# Nanobody mutations against a tubulin beta chain from Euphyllophyta

Target sequence: MREILHVQGGQCGNQIGAKFWEVVCAEHGIDSTGRYQGDTELQLERVNVYYNEASCGRFVPRAVLMDLEPGTMDSVRSGPYGQIFRPDNFVFGQSGAGNNWAKGHYTEGAELIDSVLDAVRKEAENCDCLQGYQVCHSLGGGTGSGMGTLLISKIREENQNSLTPWLTWL

Starting nanobody (the binder, numbered sequentially along the chain): QVQLQESGGGLVQPGGSLRLSCAASGFVDDILNMRWYRQAPGEEREFVAFIRSATGRTNYADSVKGRFTISRDNGKNTLYLQMNSLKPEDTAVYFCVAKIPFEPRSWGQGTQVTVSS

This is the structural model for those sequences.
């Protein structure tokens, strides 16, 4: 049981994350509709690290995508693998944080963070044994840096109270 | 959720056969695959056999290939493990396991198989 939960946020974090999923899908032979031909126990264990299996042989990234601005989500959805993601895992706000790190960290990001954590908890509950988190966010900008650092802080806080997987930063 | 109940374990001599059964109830139509695992005392759980619900494709651990056969009945409510040419090293508790979309694996309580003279 080696599940990884991927979280990506902000404009740059979502661009990096979209590229990550293009590469990982190619490596596992998963097309833009989530289809994969392998069905041995070993192949399913490898795919299960990053994907939930849905019915009809479809594989869905174990990913939560966040931004304070809804336009970023539209860009991800229109990309080459944009339709592979679970729709409930798109978490976005209305106003954006712009280049204001503090607004992303302490104001608009804080208001959205409960929805993000709820999506993260629901994904974690689907895991046999969550091994760790993988977080993509930018160092600049309000949402990517501010909300990303807030999310990392909240994940660490929750993990202090449970058997905690490792955290990796992309 | 799916509930799993194993049966058919027991004591058998080396070279003998047993057939394990696993009755599934609950959301059985959602099962993506089923497996048998085993655990000997003081050891970690070990993969034995796998069957894919949609295709019927099977896989086996190298230690049981040619001796064990996994199968499932029509209606997909019962999983079987036919165990032939049993050896003392096959002695373990055998677990039935089912996978449903977006949920952790469901495990049965296990059934004891003992192979000894």
């Amino acid at each position: 049981m080696r599940e990884i939960l991927h979280v990506q946020g902000g404009q740059c974090g979502n661009q990096i994350g979209a590229k990550f999923w293009e590469v990982v899908c190619a490596e596992h032979g998963i097309d833009s509709t989530g289809r994969y031909q392998g069905d041995t126990e070993l192949q399913l264990e490898r795919v299960n690290v990053y994907y939930n299996e849905a019915s009809c042989g479809r594989f869905v990234p174990r990913a939560v995508l966040m931004d304070l601005e809804p336009g970023t989500m539209d860009s991800v959805r229109s990309g080459p693998y944009g339709q592979i993601f679970r729709p409930d895992n798109f978490v976005f706000g209305q106003s954006g944080a712009g280049n204001n790190w503090a607004k992303g960290h302490y104001t608009e990001g804080a208001e959205l963070i409960d929805s993000v954590l709820d999506a993260v908890r629901k994904e974690a509950e689907n895991c046999d044994c969550l091994q760790g988190y993988q977080v993509c966010h930018s160092l600049g900008g309000g949402t990517g840096s501010g909300m990303g650092t807030l999310l990392i802080s909240k994940i660490r806080e929750e993990n202090q109270n449970s058997l905690t997987p490792w955290l990796t930063w992309l | 959720q799916v509930q799993l109940q194993e049966s058919g374990g027991g004591l058998v001599q080396p070279g003998g056969s047993l057939r394990l059964s696993c009755a599934a109830s609950g959301f059985v139509d959602d099962i993506l695959n089923m497996r048998w695992y085993r655990q000997a005392p003081g050891e970690e759980r070990e993969f034995v056999a796998f069957i894919r619900s949609a295709t019927g494709r099977t896989n086996y651990a190298d230690s049981v290939k040619g001796r064990f056969t996994i199968s499932r009945d029509n209606g997909k409510n019962t999983l079987y493990l036919q165990m032939n040419s049993l050896k003392p090293e096959d002695t373990a508790v055998y677990f039935c396991v089912a996978k449903i979309p977006f949920e952790p694996r469901s495990w049965g309580q296990g059934t004891q198989v003992t192979v000894s003279s």

Nothing here is measured in a laboratory: all structures and binding effects are computed predictions.

## Mutant 1

Q: The binder changes T to K at position 55 and F to Q at position 102. In CDR2, T55 hydrogen-bonds to target D39; in CDR3, F102 rests against target N52, A54, V60 and R86. How is this mutant predicted to fare against the starting sequence?

A: Far worse, so the start remains the parent sequence. No reliable binding arrangement emerges. Losing the aromatic ring is a plausible cause, but the two mutations cannot be separated.

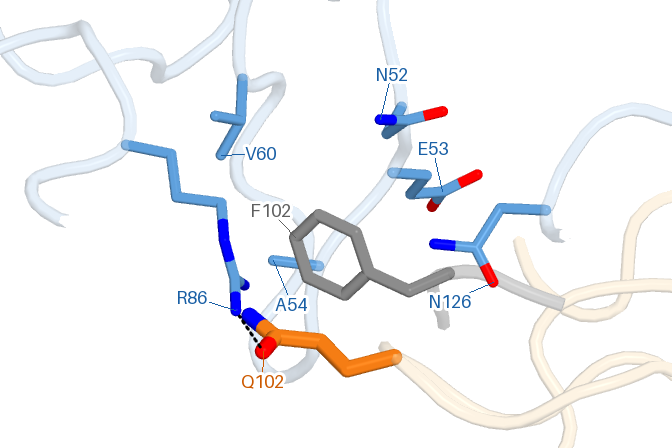
F to Q at position 102 near target N52, A54, V60 and R86, with the old side chain gray, the new one orange and target residues blue. Only one of the repeated predictions is pictured each time, with dashes for its possible hydrogen bonds; the discussion ignores those that don't recur across predictions.

## Mutant 2

Q: Binder P104, in CDR3, lies against target N126 and C127. Does P to D at position 104 strengthen, weaken or preserve predicted binding?

A: It weakens it greatly and is dropped. The model cannot place the binder with confidence. Proline's ring may hold the loop in shape, and aspartate also brings negative charge near target D128.

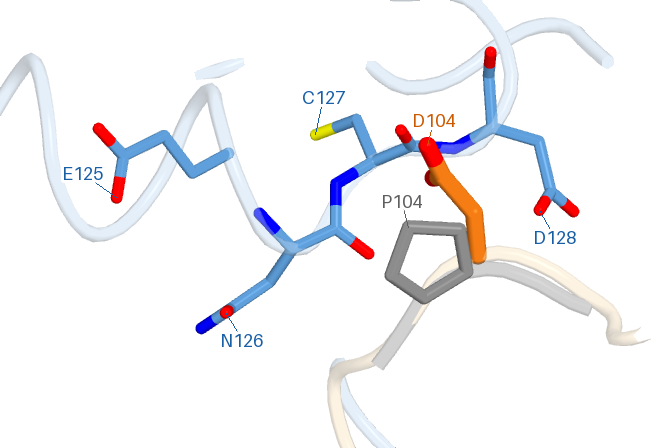
P to D at position 104, overlaid on the parent's pose, with target E125, N126, C127 and D128.

## Mutant 3

Q: Binder S53, in CDR2, has no lasting contact with the target. With S to I at position 53 as the only difference, would predicted binding stay the same?

A: No, it would increase, and this mutant becomes the parent sequence. I53 makes no lasting contact either, but binder R52 gains a salt bridge to target D39, and binder F102 a backbone-to-backbone hydrogen bond with target E53. The effect seems indirect, perhaps through the shape of CDR2.

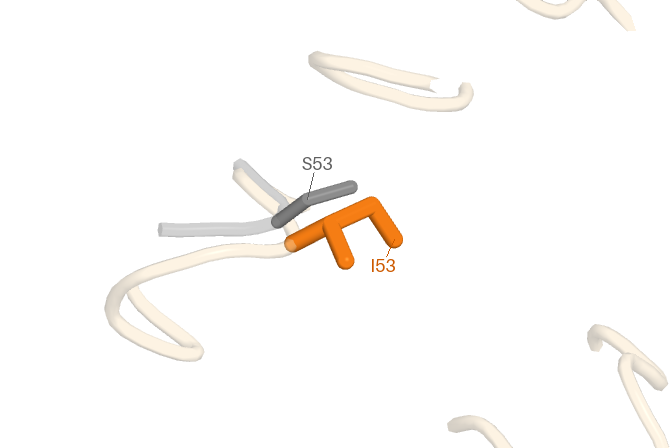
S to I at position 53, with no target residue close enough to draw.

## Mutant 4

Q: Binder F50, in CDR2, leans on target L44. Is F to R at position 50 expected to enhance or reduce affinity?

A: It is expected to reduce it sharply, and the parent sequence stays. The docking becomes uncertain. Although acidic target residues lie nearby, a charged side chain probably substitutes poorly for a nonpolar ring against leucine.

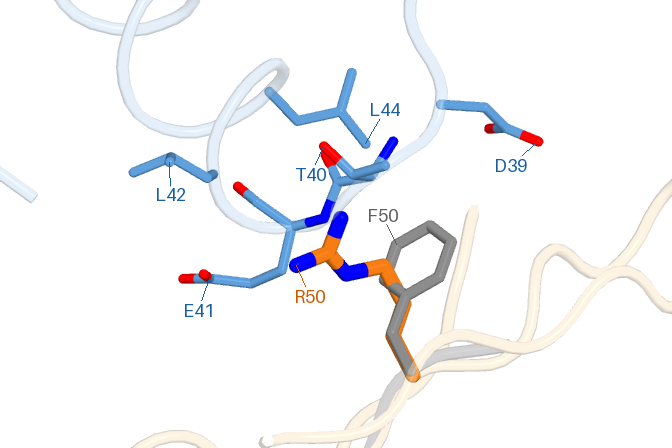
F to R at position 50, overlaid on the parent's pose, with target D39, E41 and L44.

## Mutant 5

Q: This mutant combines N to Y at position 33 with F to R at position 50. Binder N33, in CDR1, hydrogen-bonds to target E53, and binder F50 contacts target L44. How does it compare with the parent sequence in the prediction?

A: It fares far worse, and neither mutation is kept. Y33 only grazes target E53. R50 forms a salt bridge with target E41, but the binder's Y37, R52 and N59 lose their links to target E41, D39 and T40, respectively. The arginine is damaging on its own, so this says little about tyrosine.

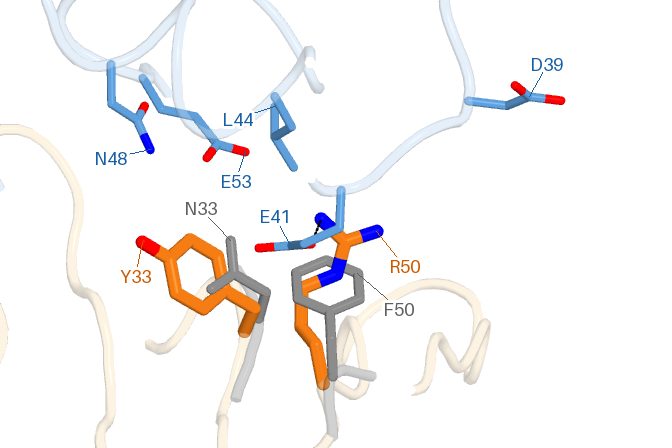
F to R at position 50 and N to Y at position 33, with target D39, E41, L44 and E53.

## Mutant 6

Q: Binder F102 covers target N52, A54, V60 and R86, and its backbone bonds to that of target E53. What is your best estimate for binding after F to K at position 102?

A: By this estimate it weakens severely, so F102 stays. No dependable complex is found. Lysine lacks the broad, flat face that seems to suit this patch, and target R86 may repel it.

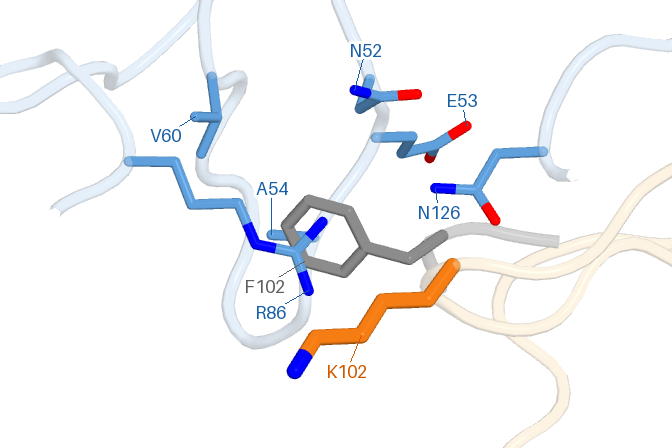
F to K at position 102, overlaid on the parent's pose, with target N52, A54, V60 and R86.

## Mutant 7

Q: Binder P104 nestles against target N126, C127 and D128. If P to L at position 104 were the only change, would computed binding hold steady?

A: No, it would fall steeply, and the mutation is discarded. The binder's placement is again unresolved. Since both an acidic and a nonpolar replacement lose, proline's compact shape and constrained backbone are probably what matter.

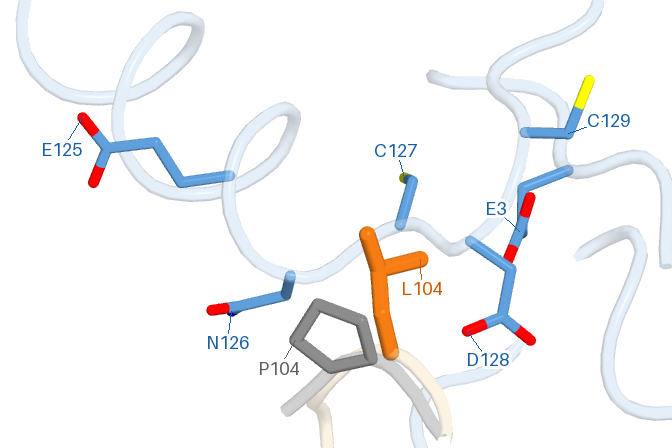
P to L at position 104, overlaid on the parent's pose, with target N126, C127 and D128.

## Mutant 8

Q: Binder R35, in CDR1, brushes target E41 and L44, while binder F50 sits against that same leucine. Should R to K at position 35, together with F to R at position 50, be expected to raise or lower affinity?

A: The pair is expected to lower it greatly and is left behind. The model offers no trustworthy arrangement. R50 could account for this alone, leaving the effect of K35 unknown.

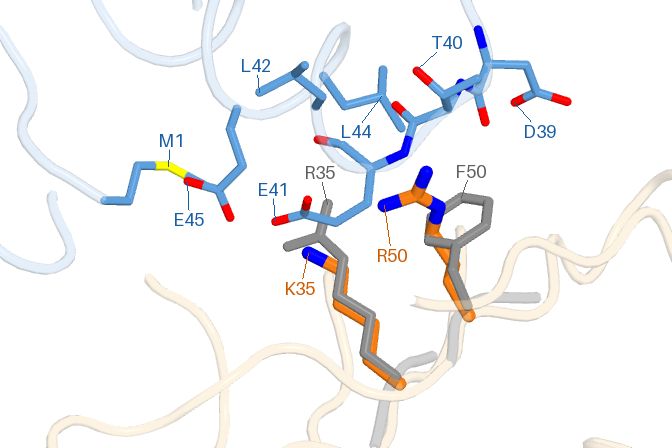
F to R at position 50 and R to K at position 35, overlaid on the parent's pose, with target E41, L44 and E45.

## Mutant 9

Q: Binder R52, in CDR2, lies against target D39 and forms salt bridges with it and with target E53. How does R to D at position 52 fare in the model?

A: Far worse than the parent sequence, which stands. D52 keeps no steady contact, and the binder shifts. Its R35 and K99 now meet target E53 and its N59 moves from target T40 to E41, while its Y37 and R57 lose their bonds to target E41 and D39. Removing the positive charge between two acidic groups probably unseats the binder.

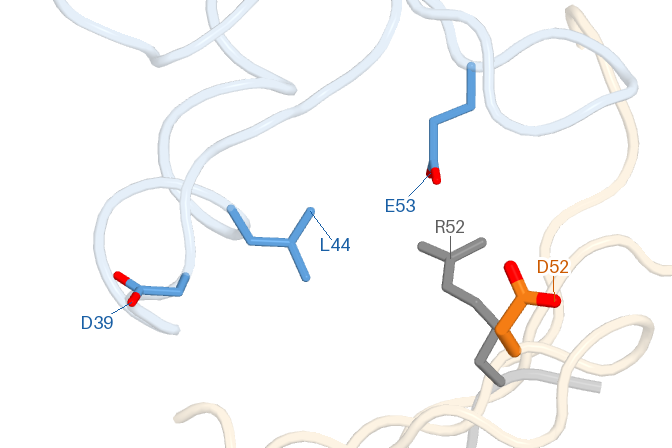
R to D at position 52, with target D39, L44 and E53.

## Mutant 10

Q: Binder R105, in CDR3, touches target M1, forms salt bridges with target E45 and D128, and makes a backbone hydrogen bond to D128. Would you estimate that R to Q at position 105 strengthens, weakens or preserves binding?

A: The estimate is much weaker binding, so R105 is retained. No convincing docking remains. Glutamine can hydrogen-bond, but it is shorter and neutral, and the lost salt bridges are the likely cost.

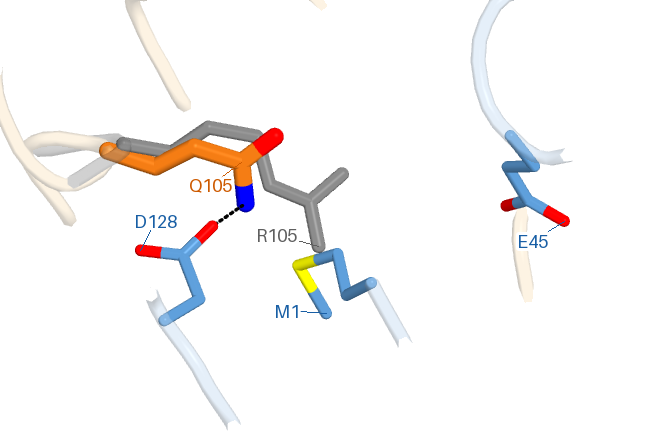
R to Q at position 105, with target M1, E45 and D128.

## Mutant 11

Q: Binder V28, in CDR1, has no persistent target contact, and binder K99, in CDR3, just skims target E53. With V to T at position 28 and K to Q at position 99, would predicted binding be unchanged?

A: No, it would drop sharply, and the parent sequence stays. The binder's position becomes uncertain. Such light contacts do not explain the loss, and either mutation could be responsible.

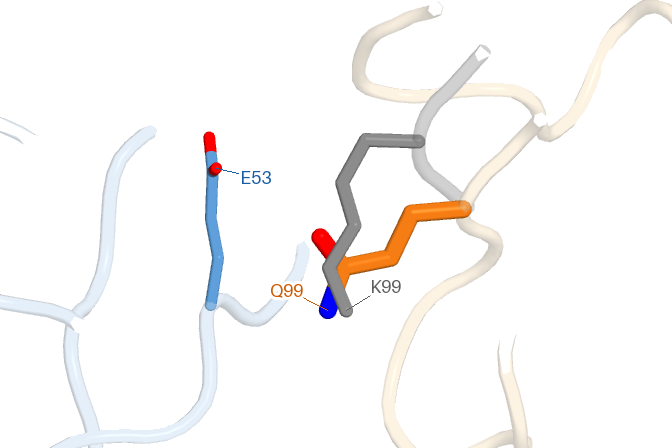
K to Q at position 99, with target E53.

## Mutant 12

Q: Binder N33 hydrogen-bonds to target E53, and binder T55 only just reaches target D39. Are N to Y at position 33 and T to V at position 55 together expected to enhance or reduce affinity?

A: They are expected to enhance it, and both enter the parent sequence. Y33 lies against target L44 and E53, while V55 has no lasting contact. Binder R35 gains a salt bridge to target E41, although binder N59 leaves target T40 and binder R105 loses its bridge to target E45. The ring's added packing may help, but neither mutation can be credited alone.

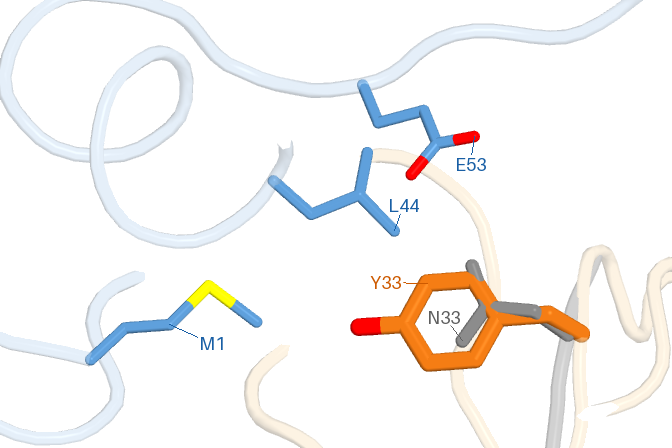
N to Y at position 33, with target M1, L44 and E53.

## Mutant 13

Q: Binder F50 now rests on target D39 as well as L44. How is F to R at position 50 predicted to fare in this setting?

A: Far worse, so F50 remains. The model settles on no clear arrangement. The same loss in a different parent supports the inference that this site prefers a nonpolar ring to a positive charge.

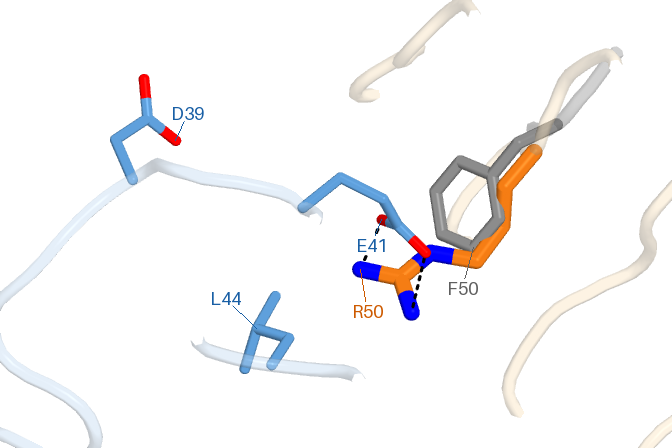
F to R at position 50, with target D39, E41 and L44.

## Mutant 14

Q: Binder R57, in CDR2, forms a salt bridge with target D39. Binder F102 covers target N52, A54, V60 and R86 and bonds to the backbone of target E53. Do R to E at position 57 and F to L at position 102 strengthen, weaken or preserve modelled binding?

A: They weaken it greatly, and neither is carried forward. E57 ends up near the like charge of target E41. L102 keeps only target N52 from the old patch and makes a backbone hydrogen bond to target N126. The binder shifts, bringing its L32 and A54 onto target S55 and C56, while its R35 and Y37 let go of target E41. Repulsion and reduced packing could both contribute.

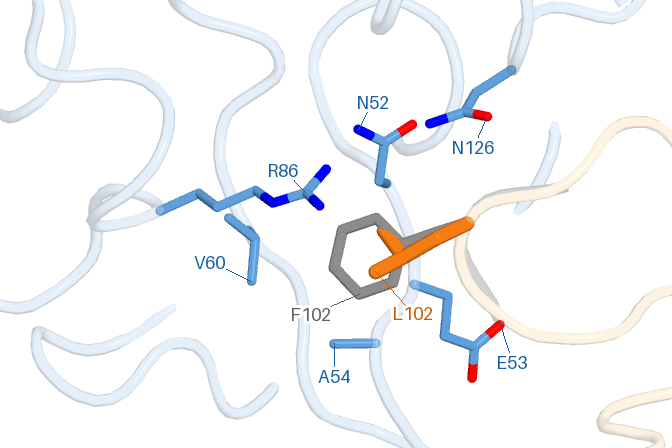
F to L at position 102, with target N52, A54, V60, R86 and N126.

## Mutant 15

Q: Binder R52 lies along target D39 and pairs its charge with both that residue and target E53. If R to N at position 52 were the sole difference, would predicted binding remain the same?

A: No, it would decrease greatly, and the parent sequence is unchanged. No credible placement is found. A neutral replacement loses as an acidic one does, suggesting that arginine's charge and reach both matter.

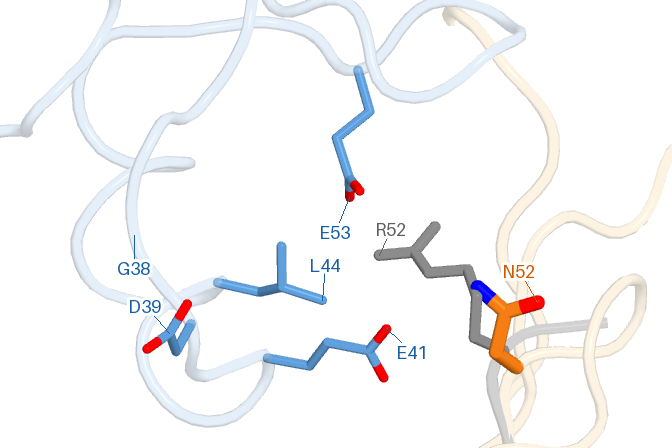
R to N at position 52, with target D39, E41 and E53.

## Mutant 16

Q: Binder Y33 sits against target L44 and E53. Is Y to H at position 33 expected to be affinity-enhancing or affinity-reducing?

A: It is expected to be enhancing, and H33 joins the parent sequence. Histidine gives up the packing on target L44 and hydrogen-bonds to target E53. A smaller ring that donates a hydrogen bond may fit better here, though the original asparagine also bonds to this glutamate, so the bond may not be the whole explanation.

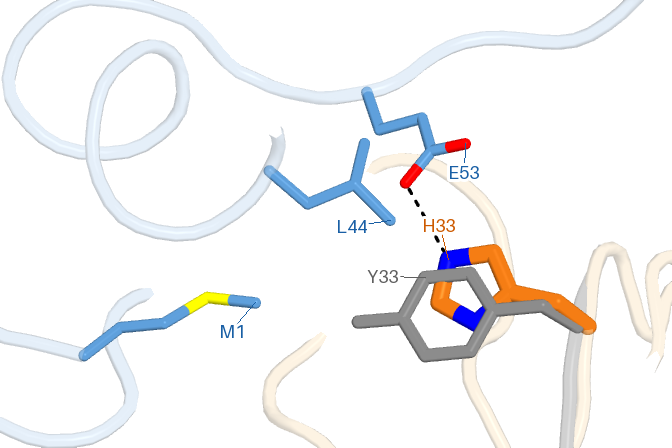
Y to H at position 33, with target M1, L44 and E53.

## Mutant 17

Q: With H33 in the binder, its R52 still forms salt bridges with target D39 and E53. How does R to N at position 52 now compare with the parent sequence in the prediction?

A: It fares worse, though by less than before, and is not kept. N52 of the binder makes no steady contact. Binder K99 comes against target E53, but binder R35, Y37 and F47 all lose hold of target E41. R52 therefore seems to help seat its neighbors too.

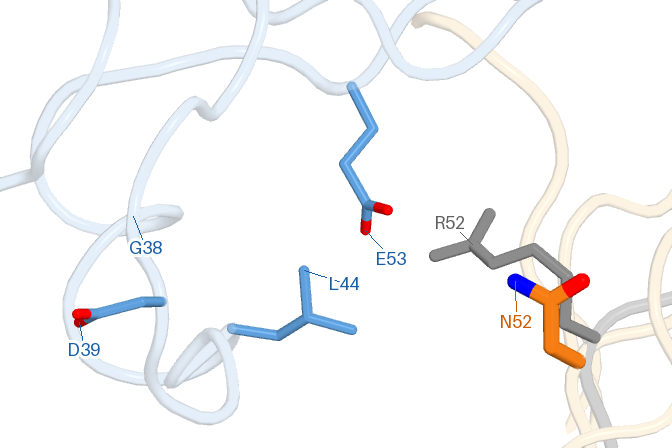
R to N at position 52, with target D39, L44 and E53.

## What the predictions favor

The best design is mutant 16. Relative to the start, it carries N to H at position 33, S to I at position 53 and T to V at position 55. It is predicted to bind far better, with a confidently modelled interface.

Final sequence: QVQLQESGGGLVQPGGSLRLSCAASGFVDDILHMRWYRQAPGEEREFVAFIRIAVGRTNYADSVKGRFTISRDNGKNTLYLQMNSLKPEDTAVYFCVAKIPFEPRSWGQGTQVTVSS

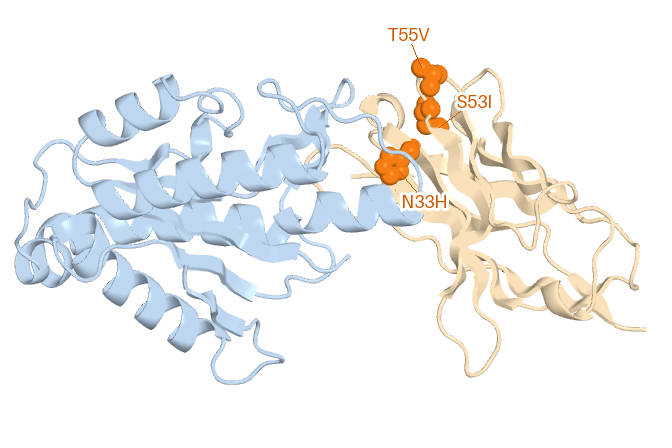
The final complex, with the target pale blue, the binder pale orange and side chains that differ from the start as orange spheres.

The predictions favor well-placed positive charges against this acidic surface. Binder R52 bridges target D39 and E53, and binder R105 holds target D128; replacing either is costly. Binder R35 and R57 pair with target E41 and D39, though neither is tested alone. Binder framework residues Y37 and F47 also engage target E41.

Between these charges, shape appears to matter. The models favor aromatic rings at binder position 50, against target D39 and L44, and at position 102, over target N52, A54, V60 and R86. They prefer proline at binder position 104, beside target E125 to D128, and histidine over tyrosine at position 33, facing target E53. Isoleucine at binder position 53 helps without a steady contact, while V55 is retained without separate evidence of benefit.

The changes to avoid, by these predictions, are removing the charge of binder R52 or R105, replacing P104, and trading F50 or F102 for a positive side chain, however acidic the surroundings.